# A minibinder for a charged site on the phage regulatory protein Rha

A charged protein surface is difficult to recognize, because its side chains are already well served by water and a binder must compensate for whatever hydration it displaces. The site considered here, on the phage regulatory protein Rha from Eubacteriales, posed this problem with a mixture of arginines, carboxylates and scattered nonpolar groups.

Target sequence: MNNKFVQASMITDRSKQEPKRLSSREVYKMMNLKQHSDLLRKIDSINVDFRESKIAFSKYWVESTYKVEGQTREYREFLITKKGCEFLAHKTTGTKGNLFTDKYMDRFEEMENIT

Starting minibinder, 74 residues: SPEERAHAAGEEQVARAAQALRNPYGDGGLTDEQHALAIRFIKAYNRAELTGDVDVPRLLRLFGEVQEAIRRSQ

Predicted complex (target, then binder):
Amino acid sequence: MNNKFVQASMITDRSKQEPKRLSSREVYKMMNLKQHSDLLRKIDSINVDFRESKIAFSKYWVESTYKVEGQTREYREFLITKKGCEFLAHKTTGTKGNLFTDKYMDRFEEMENIT
Amino acid sequence: SPEERAHAAGEEQVARAAQALRNPYGDGGLTDEQHALAIRFIKAYNRAELTGDVDVPRLLRLFGEVQEAIRRSQ
């Protein structure tokens, strides 16, 4: 087990010091995947590899949950950093990778400019 | 040592349980109770990964609750 997430839990107002992140609910669409669960499976598989290699995945993404208005269930998501999107882009070949890169770069620029 | 080997085997068991629950339970097939229990187990396992402190007996108990809820619905 890698303890990089322990570092993040030591800060009480973590949201103001955290890198900007995009929800996997948005990112999977940018990647032109058919379902959000497709991206969840892809990240889960990558995380298995990271755990076996003792590589911390927290600089790429953190697992969280969300609720849909009017529903009682919690659903899994990942909050994905710019580095995480870059990593996923390396796993995506050809034009799909270029289109994905164009989209997430624009989104992160928007978040940086809003400050 | 025997204790170290048993703990390592337990860690593999909980990791396989987490993989199983993540893979088939993404968007459906579970009752509300089963889903909530699966999410609770996944959150506990993710916390153990974050801290590096894997409480195998507790995680197996939480996974057992998921399994029991599934059995009761069959």

All structures and outcomes were computed, and none was measured.

In the starting model, Arg22 on the binder's first helix formed a salt bridge with target Glu63, and the following loop hydrogen-bonded through its backbone to target Arg73. Along the second helix, binder Asp32, Lys43 and Glu49 paired with target Arg73, Glu74 and Arg51, respectively. Each candidate carried one mutation in the binder and was compared with the parent sequence, the best design up to that point.

## 1. Binder position 23

In terms of predicted binding, arginine in place of Asn23 was an improvement over the parent sequence. The asparagine, on the first helix, had made no lasting contact, and the arginine only grazed target Arg76. So faint a contact between like charges did not explain the gain. The mutation was carried forward.

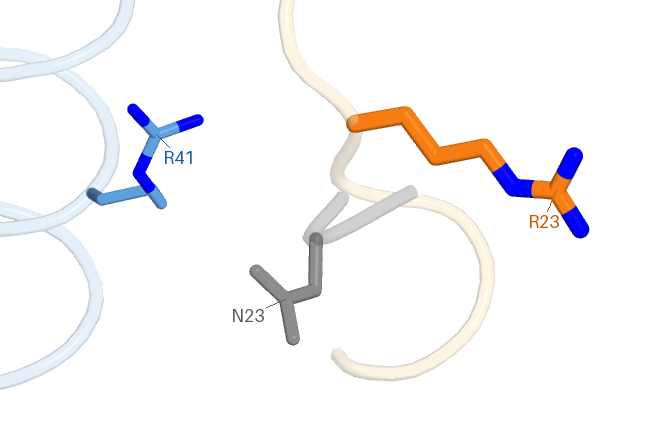
Arginine (orange) in place of Asn23 (gray), with target Arg41 in blue. Dashes in these pictures mark polar contacts in a single prediction; a bond that most other predictions lack is treated as absent in the text.

## 2. Binder position 26

Tryptophan in place of Gly26 was predicted to be highly detrimental to binding relative to the parent sequence. The glycine had no steady partner, and the candidate could not be placed reliably on the target. The bulky indole may have crowded this part of the first helix against the target.

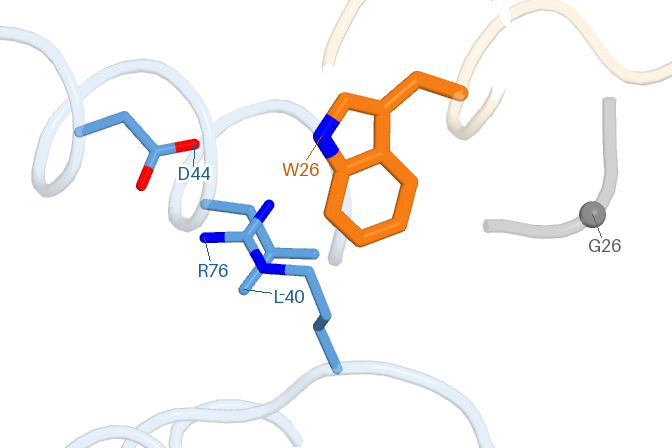
Tryptophan in place of Gly26, laid onto the parent pose, with target Leu40, Asp44 and Arg76.

## 3. Binder position 22

With glutamate in place of Arg22, the modelled association was far weaker than in the parent sequence. The arginine had paired with target Glu63 and rested against Asp44 and Arg76, whereas the candidate found no convincing pose. Although target arginines also lay nearby, the attraction to Glu63 apparently mattered more.

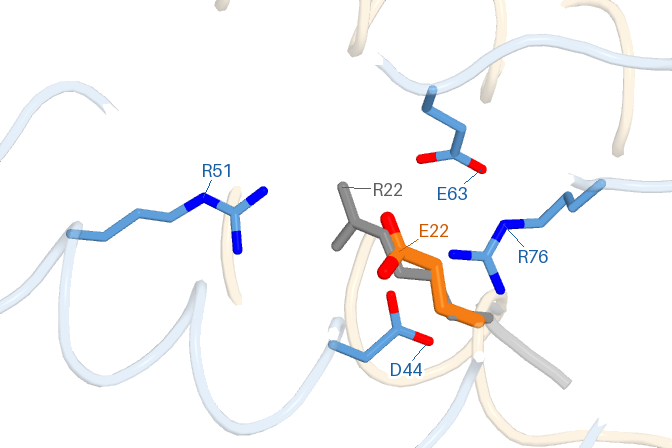
Glutamate in place of Arg22, laid onto the parent pose, with target Asp44, Arg51, Glu63 and Arg76.

## 4. Binder position 25

The candidate with phenylalanine in place of Tyr25 was a weaker predicted binder than its parent. This first-helix tyrosine had lain against target Leu40 and Arg76, and without its hydroxyl the pose became uncertain. The parent showed no hydrogen bond from that group to the target, so the contacts left the loss unexplained.

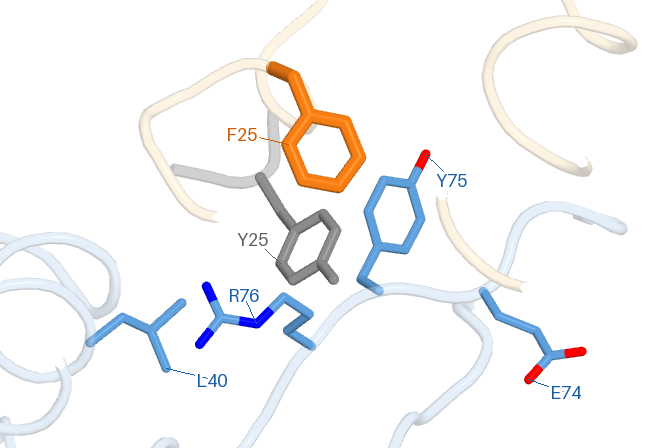
Phenylalanine in place of Tyr25, laid onto the parent pose, with target Leu40, Glu74, Tyr75 and Arg76.

## 5. Binder position 32

For computed binding, arginine in place of Asp32 was a large step backward. The aspartate, at the start of the second helix, had formed a salt bridge with target Arg73. No dependable complex emerged after the mutation, plausibly because an attractive pair had become a repulsive one.

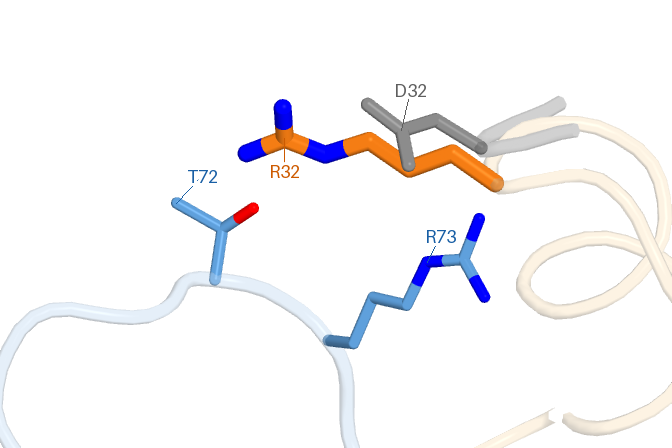
Arginine in place of Asp32, laid onto the parent pose, with target Thr72 and Arg73.

## 6. Binder position 24

Threonine in place of Pro24 was expected to be detrimental to binding. The proline, in the first helix, had leaned on target Ser37, while threonine found no regular partner. Binder Ile42 gained packing against target Arg76, but binder Ile39 and Asn46 lost theirs against target Glu74 and Glu63, suggesting a cost that reached the second helix.

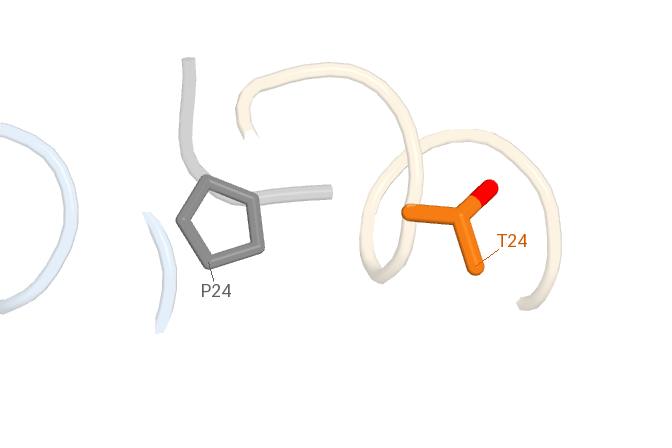
Threonine in place of Pro24, with the parent binder laid onto the new pose.

## 7. Binder position 35

With arginine in place of His35, the predicted hold on the target was much weaker. From the second helix, the histidine had nestled against target Arg73 and Tyr75 and hydrogen-bonded to the backbone of Glu74. The candidate had no well-defined pose. A long, flexible cation probably could not reproduce the ring's fit, particularly beside another arginine.

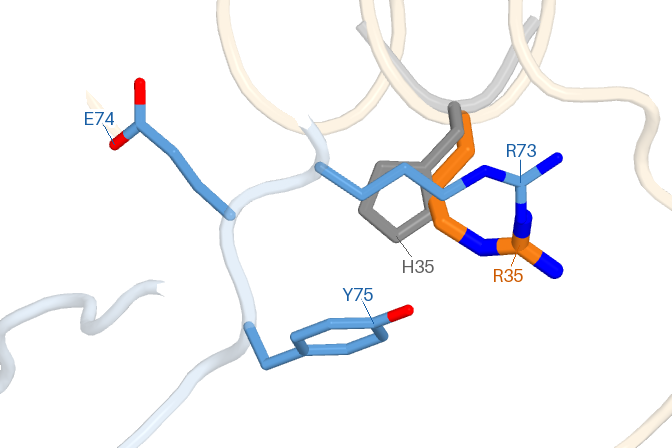
Arginine in place of His35, laid onto the parent pose, with target Arg73, Glu74 and Tyr75.

## 8. Binder position 39

The candidate with glutamine in place of Ile39 was modelled as a far weaker binder. This second-helix isoleucine had packed against target Glu74, and its replacement left the binding mode unresolved. Glutamate offers methylene groups as well as a charge, and these may have been better covered by a branched hydrocarbon than by an amide.

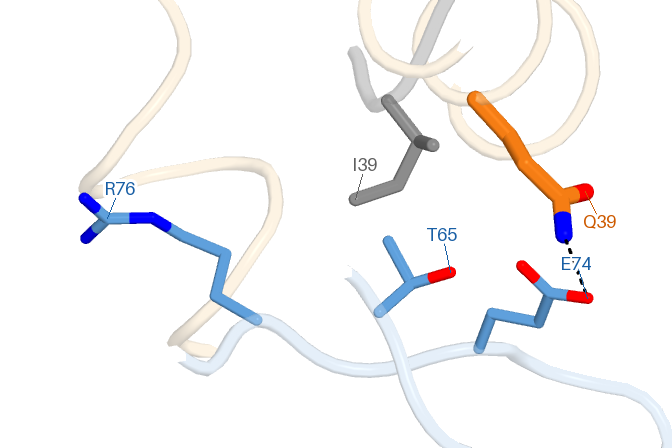
Glutamine in place of Ile39, with target Thr65, Glu74 and Arg76.

## 9. Binder position 54

In predicted binding, isoleucine in place of Val54 was a large improvement over the parent sequence. Neither residue, lying in a binder loop, touched the target consistently. Elsewhere, binder Arg22 gained a backbone hydrogen bond to target Arg76 and binder Tyr25 met target Ser37, while binder Glu49 lost its packing against target Phe57. The extra methylene may have adjusted the seating of the helices, though no direct contact accounted for the gain. Ile54 joined Arg23 in the parent.

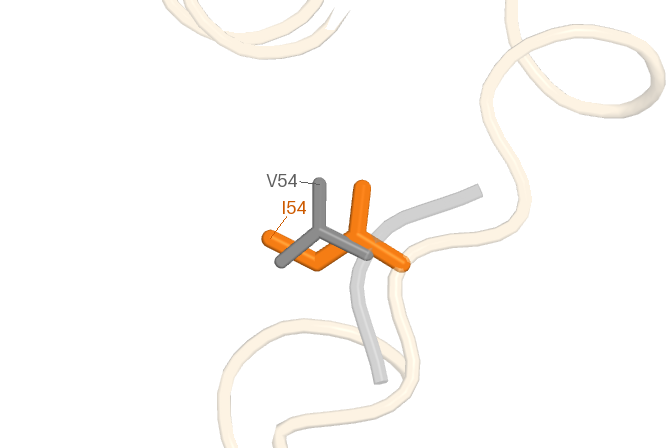
Isoleucine in place of Val54, with no target residue near enough to be drawn.

## 10. Binder position 25

Valine in place of Tyr25 was predicted to be severely detrimental to binding. In this parent, the tyrosine had packed against target Ser37, Leu40 and Arg41 and hydrogen-bonded to Asp44. The candidate gave no trustworthy pose, presumably because valine lacked the reach and the hydroxyl to maintain that arrangement.

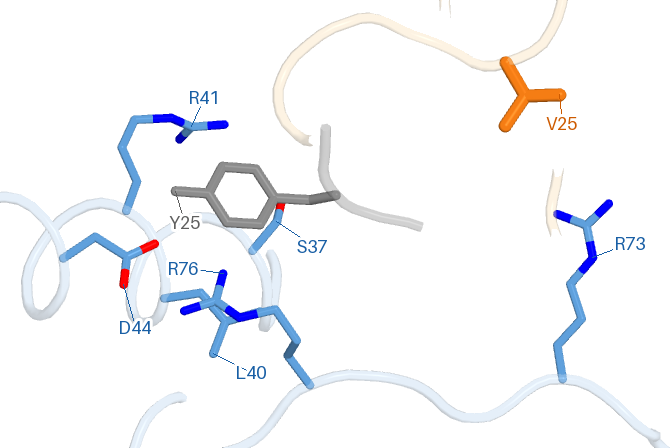
Valine in place of Tyr25, laid onto the parent pose, with target Ser37, Leu40, Arg41 and Asp44 among the residues drawn.

## 11. Binder position 26

With aspartate in place of Gly26, the computed association was stronger than in the parent sequence. Where glycine had merely brushed target Tyr75, aspartate packed against target Arg76 and formed a salt bridge with it, despite the like charge of target Asp44 nearby. A short polar group evidently fitted where tryptophan had not.

Binder Tyr25 also left target Ser37 and Leu40 and hydrogen-bonded to the backbone of target Glu74. Binder Gln19 met target Val48, and binder Arg23 approached the similarly charged target Arg41. Asp26 was retained.

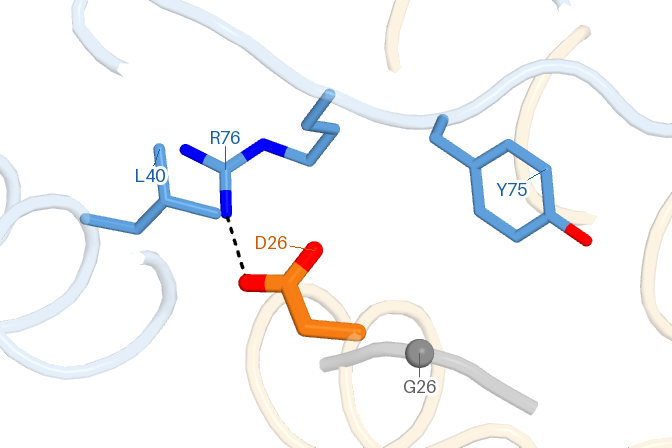
Aspartate in place of Gly26, with target Leu40, Tyr75 and Arg76.

## 12. Binder position 30

In terms of modelled binding, glutamate in place of Leu30 was a step backward. This loop position kept its backbone hydrogen bond to target Arg73, but the new carboxylate added no salt bridge. The pose shifted, bringing binder His35 against target Tyr75 while separating binder Gln19, Arg23 and Tyr25 from target Val48, Arg41 and Glu74, respectively. That rearrangement may have cost more than it returned.

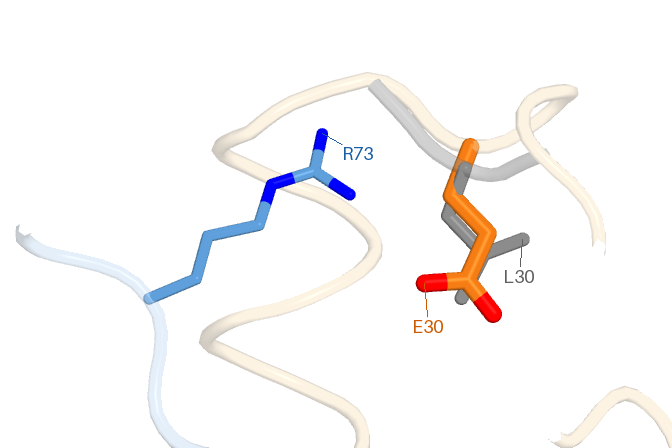
Glutamate in place of Leu30, with target Arg73.

## 13. Binder position 25

Valine in place of Tyr25, now beside Asp26, was predicted to be beneficial for binding. Valine gave up the hydrogen bond to the backbone of target Glu74 but stayed against Arg76, and binder Ile39 gained packing against target Glu74. The same mutation had been very damaging beside Gly26. With Asp26 engaging target Arg76, the large ring had probably become dispensable. Val25 entered the parent sequence.

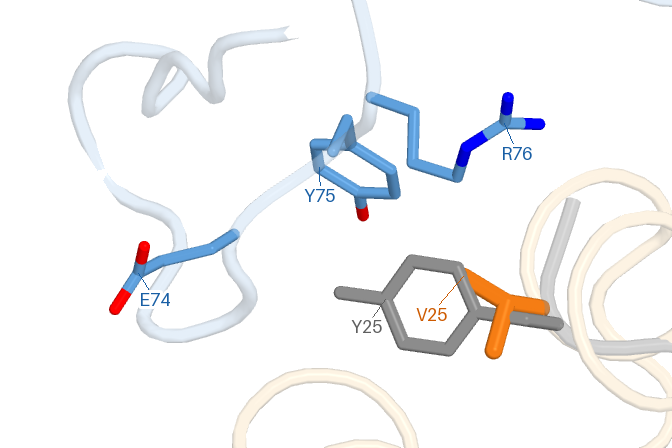
Valine in place of Tyr25, with target Glu74, Tyr75 and Arg76.

## 14. Binder position 32

With tryptophan in place of Asp32, the predicted association was far weaker. No credible pose replaced the one in which aspartate had paired with target Arg73. Since a neutral ring and a cation both fared badly here, loss of the carboxylate was the simplest common explanation.

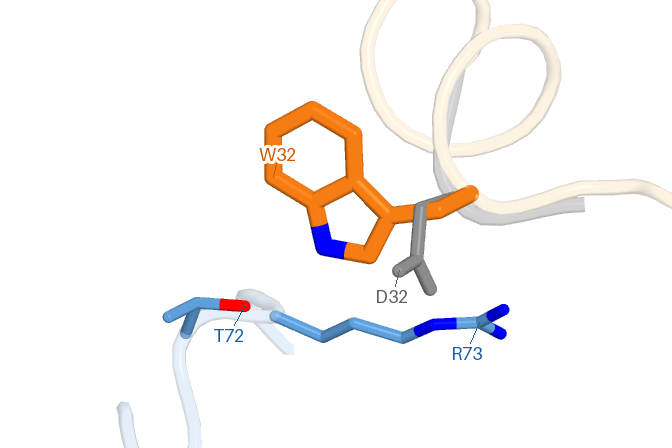
Tryptophan in place of Asp32, laid onto the parent pose, with target Thr72 and Arg73.

## 15. Binder position 22

The candidate with aspartate in place of Arg22 was computed to be a much weaker binder. The arginine had bridged to target Glu63 and lain against Arg76, and without it the binder had no settled placement. As with glutamate, an acid here probably repelled the target carboxylate that arginine had attracted.

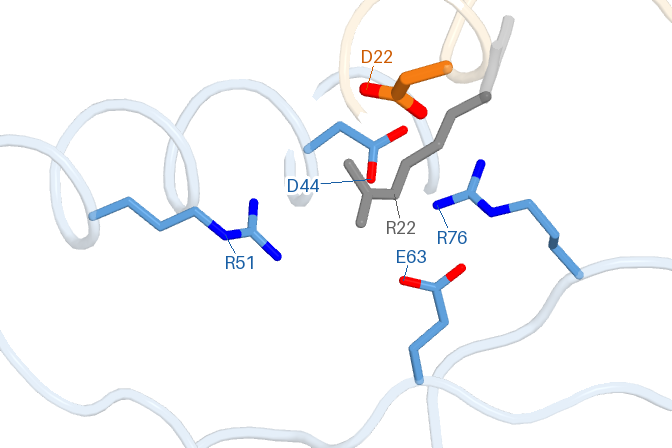
Aspartate in place of Arg22, laid onto the parent pose, with target Asp44, Arg51, Glu63 and Arg76.

## 16. Binder position 50

For predicted binding, phenylalanine in place of Leu50 was neither a gain nor a loss. Both side chains, late in the second helix, only skimmed target Ser58, so the larger ring seemingly had little more to cover. The parent kept leucine.

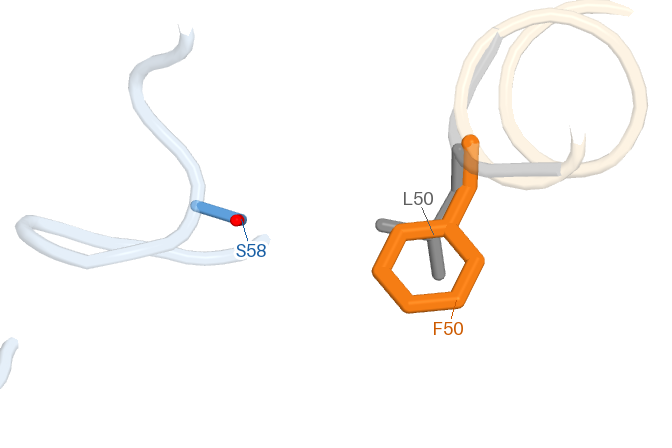
Phenylalanine in place of Leu50, with target Ser58.

## 17. Binder position 26

Threonine in place of Asp26 was expected to be about neutral for binding. It exchanged the salt bridge with target Arg76 for a hydrogen bond, packed against target Ser37 and Leu40, and removed the like charge near target Asp44. Binder Arg22 gained packing against that aspartate, while binder Arg23 left target Arg41. These changes apparently balanced, suggesting that a charge was not essential here. Asp26 remained.

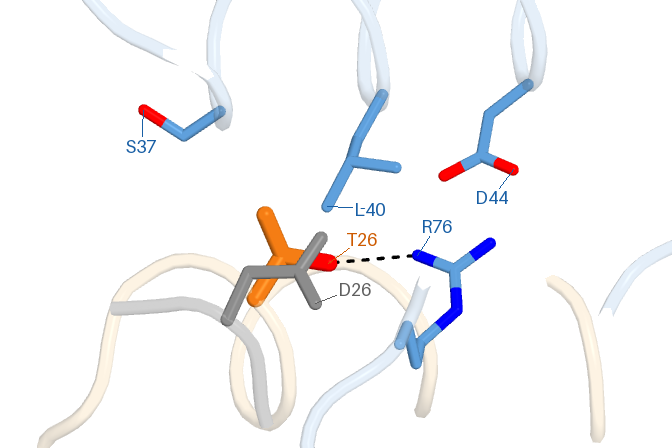
Threonine in place of Asp26, with target Ser37, Leu40, Asp44 and Arg76.

## What the site asked of a binder

The best design was candidate 13, which combined Arg23, Val25, Asp26 and Ile54. Its interface was modelled with confidence, and its predicted binding was far better than that of the start.

Final sequence: SPEERAHAAGEEQVARAAQALRRPVDDGGLTDEQHALAIRFIKAYNRAELTGDIDVPRLLRLFGEVQEAIRRSQ

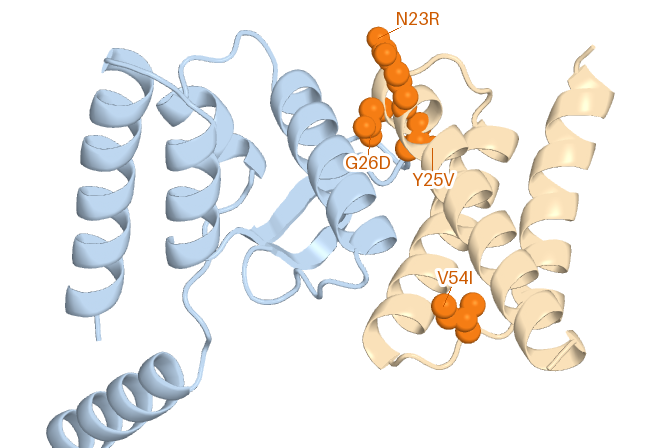
The final complex, with the target pale blue, the binder pale orange and the side chains that differ from the start as orange spheres.

The predictions favored charges matched to individual partners, above all binder Arg22 facing target Glu63 and binder Asp32 facing target Arg73. They also favored a compact, hydrogen-bonding ring at binder position 35 and a branched nonpolar residue at 39, along the target stretch from Arg73 to Tyr75. Binder Asp27, Lys43, Asn46 and Glu49 added polar links to target Arg41, Glu74, Glu63 and Arg51, respectively, although none was tested by mutation.

Near target Arg76, the models preferred a small polar residue, aspartate or threonine, at binder position 26. The choice at 25 depended on that neighbor, with tyrosine favored beside glycine and valine beside aspartate. Binder Arg23 and Ile54 helped for reasons their own contacts did not reveal. The predictions argued against reversing the charge at binder position 22 or 32, placing tryptophan at 26 or 32, and exchanging Pro24, Leu30 or Ile39 for the more polar residues tried.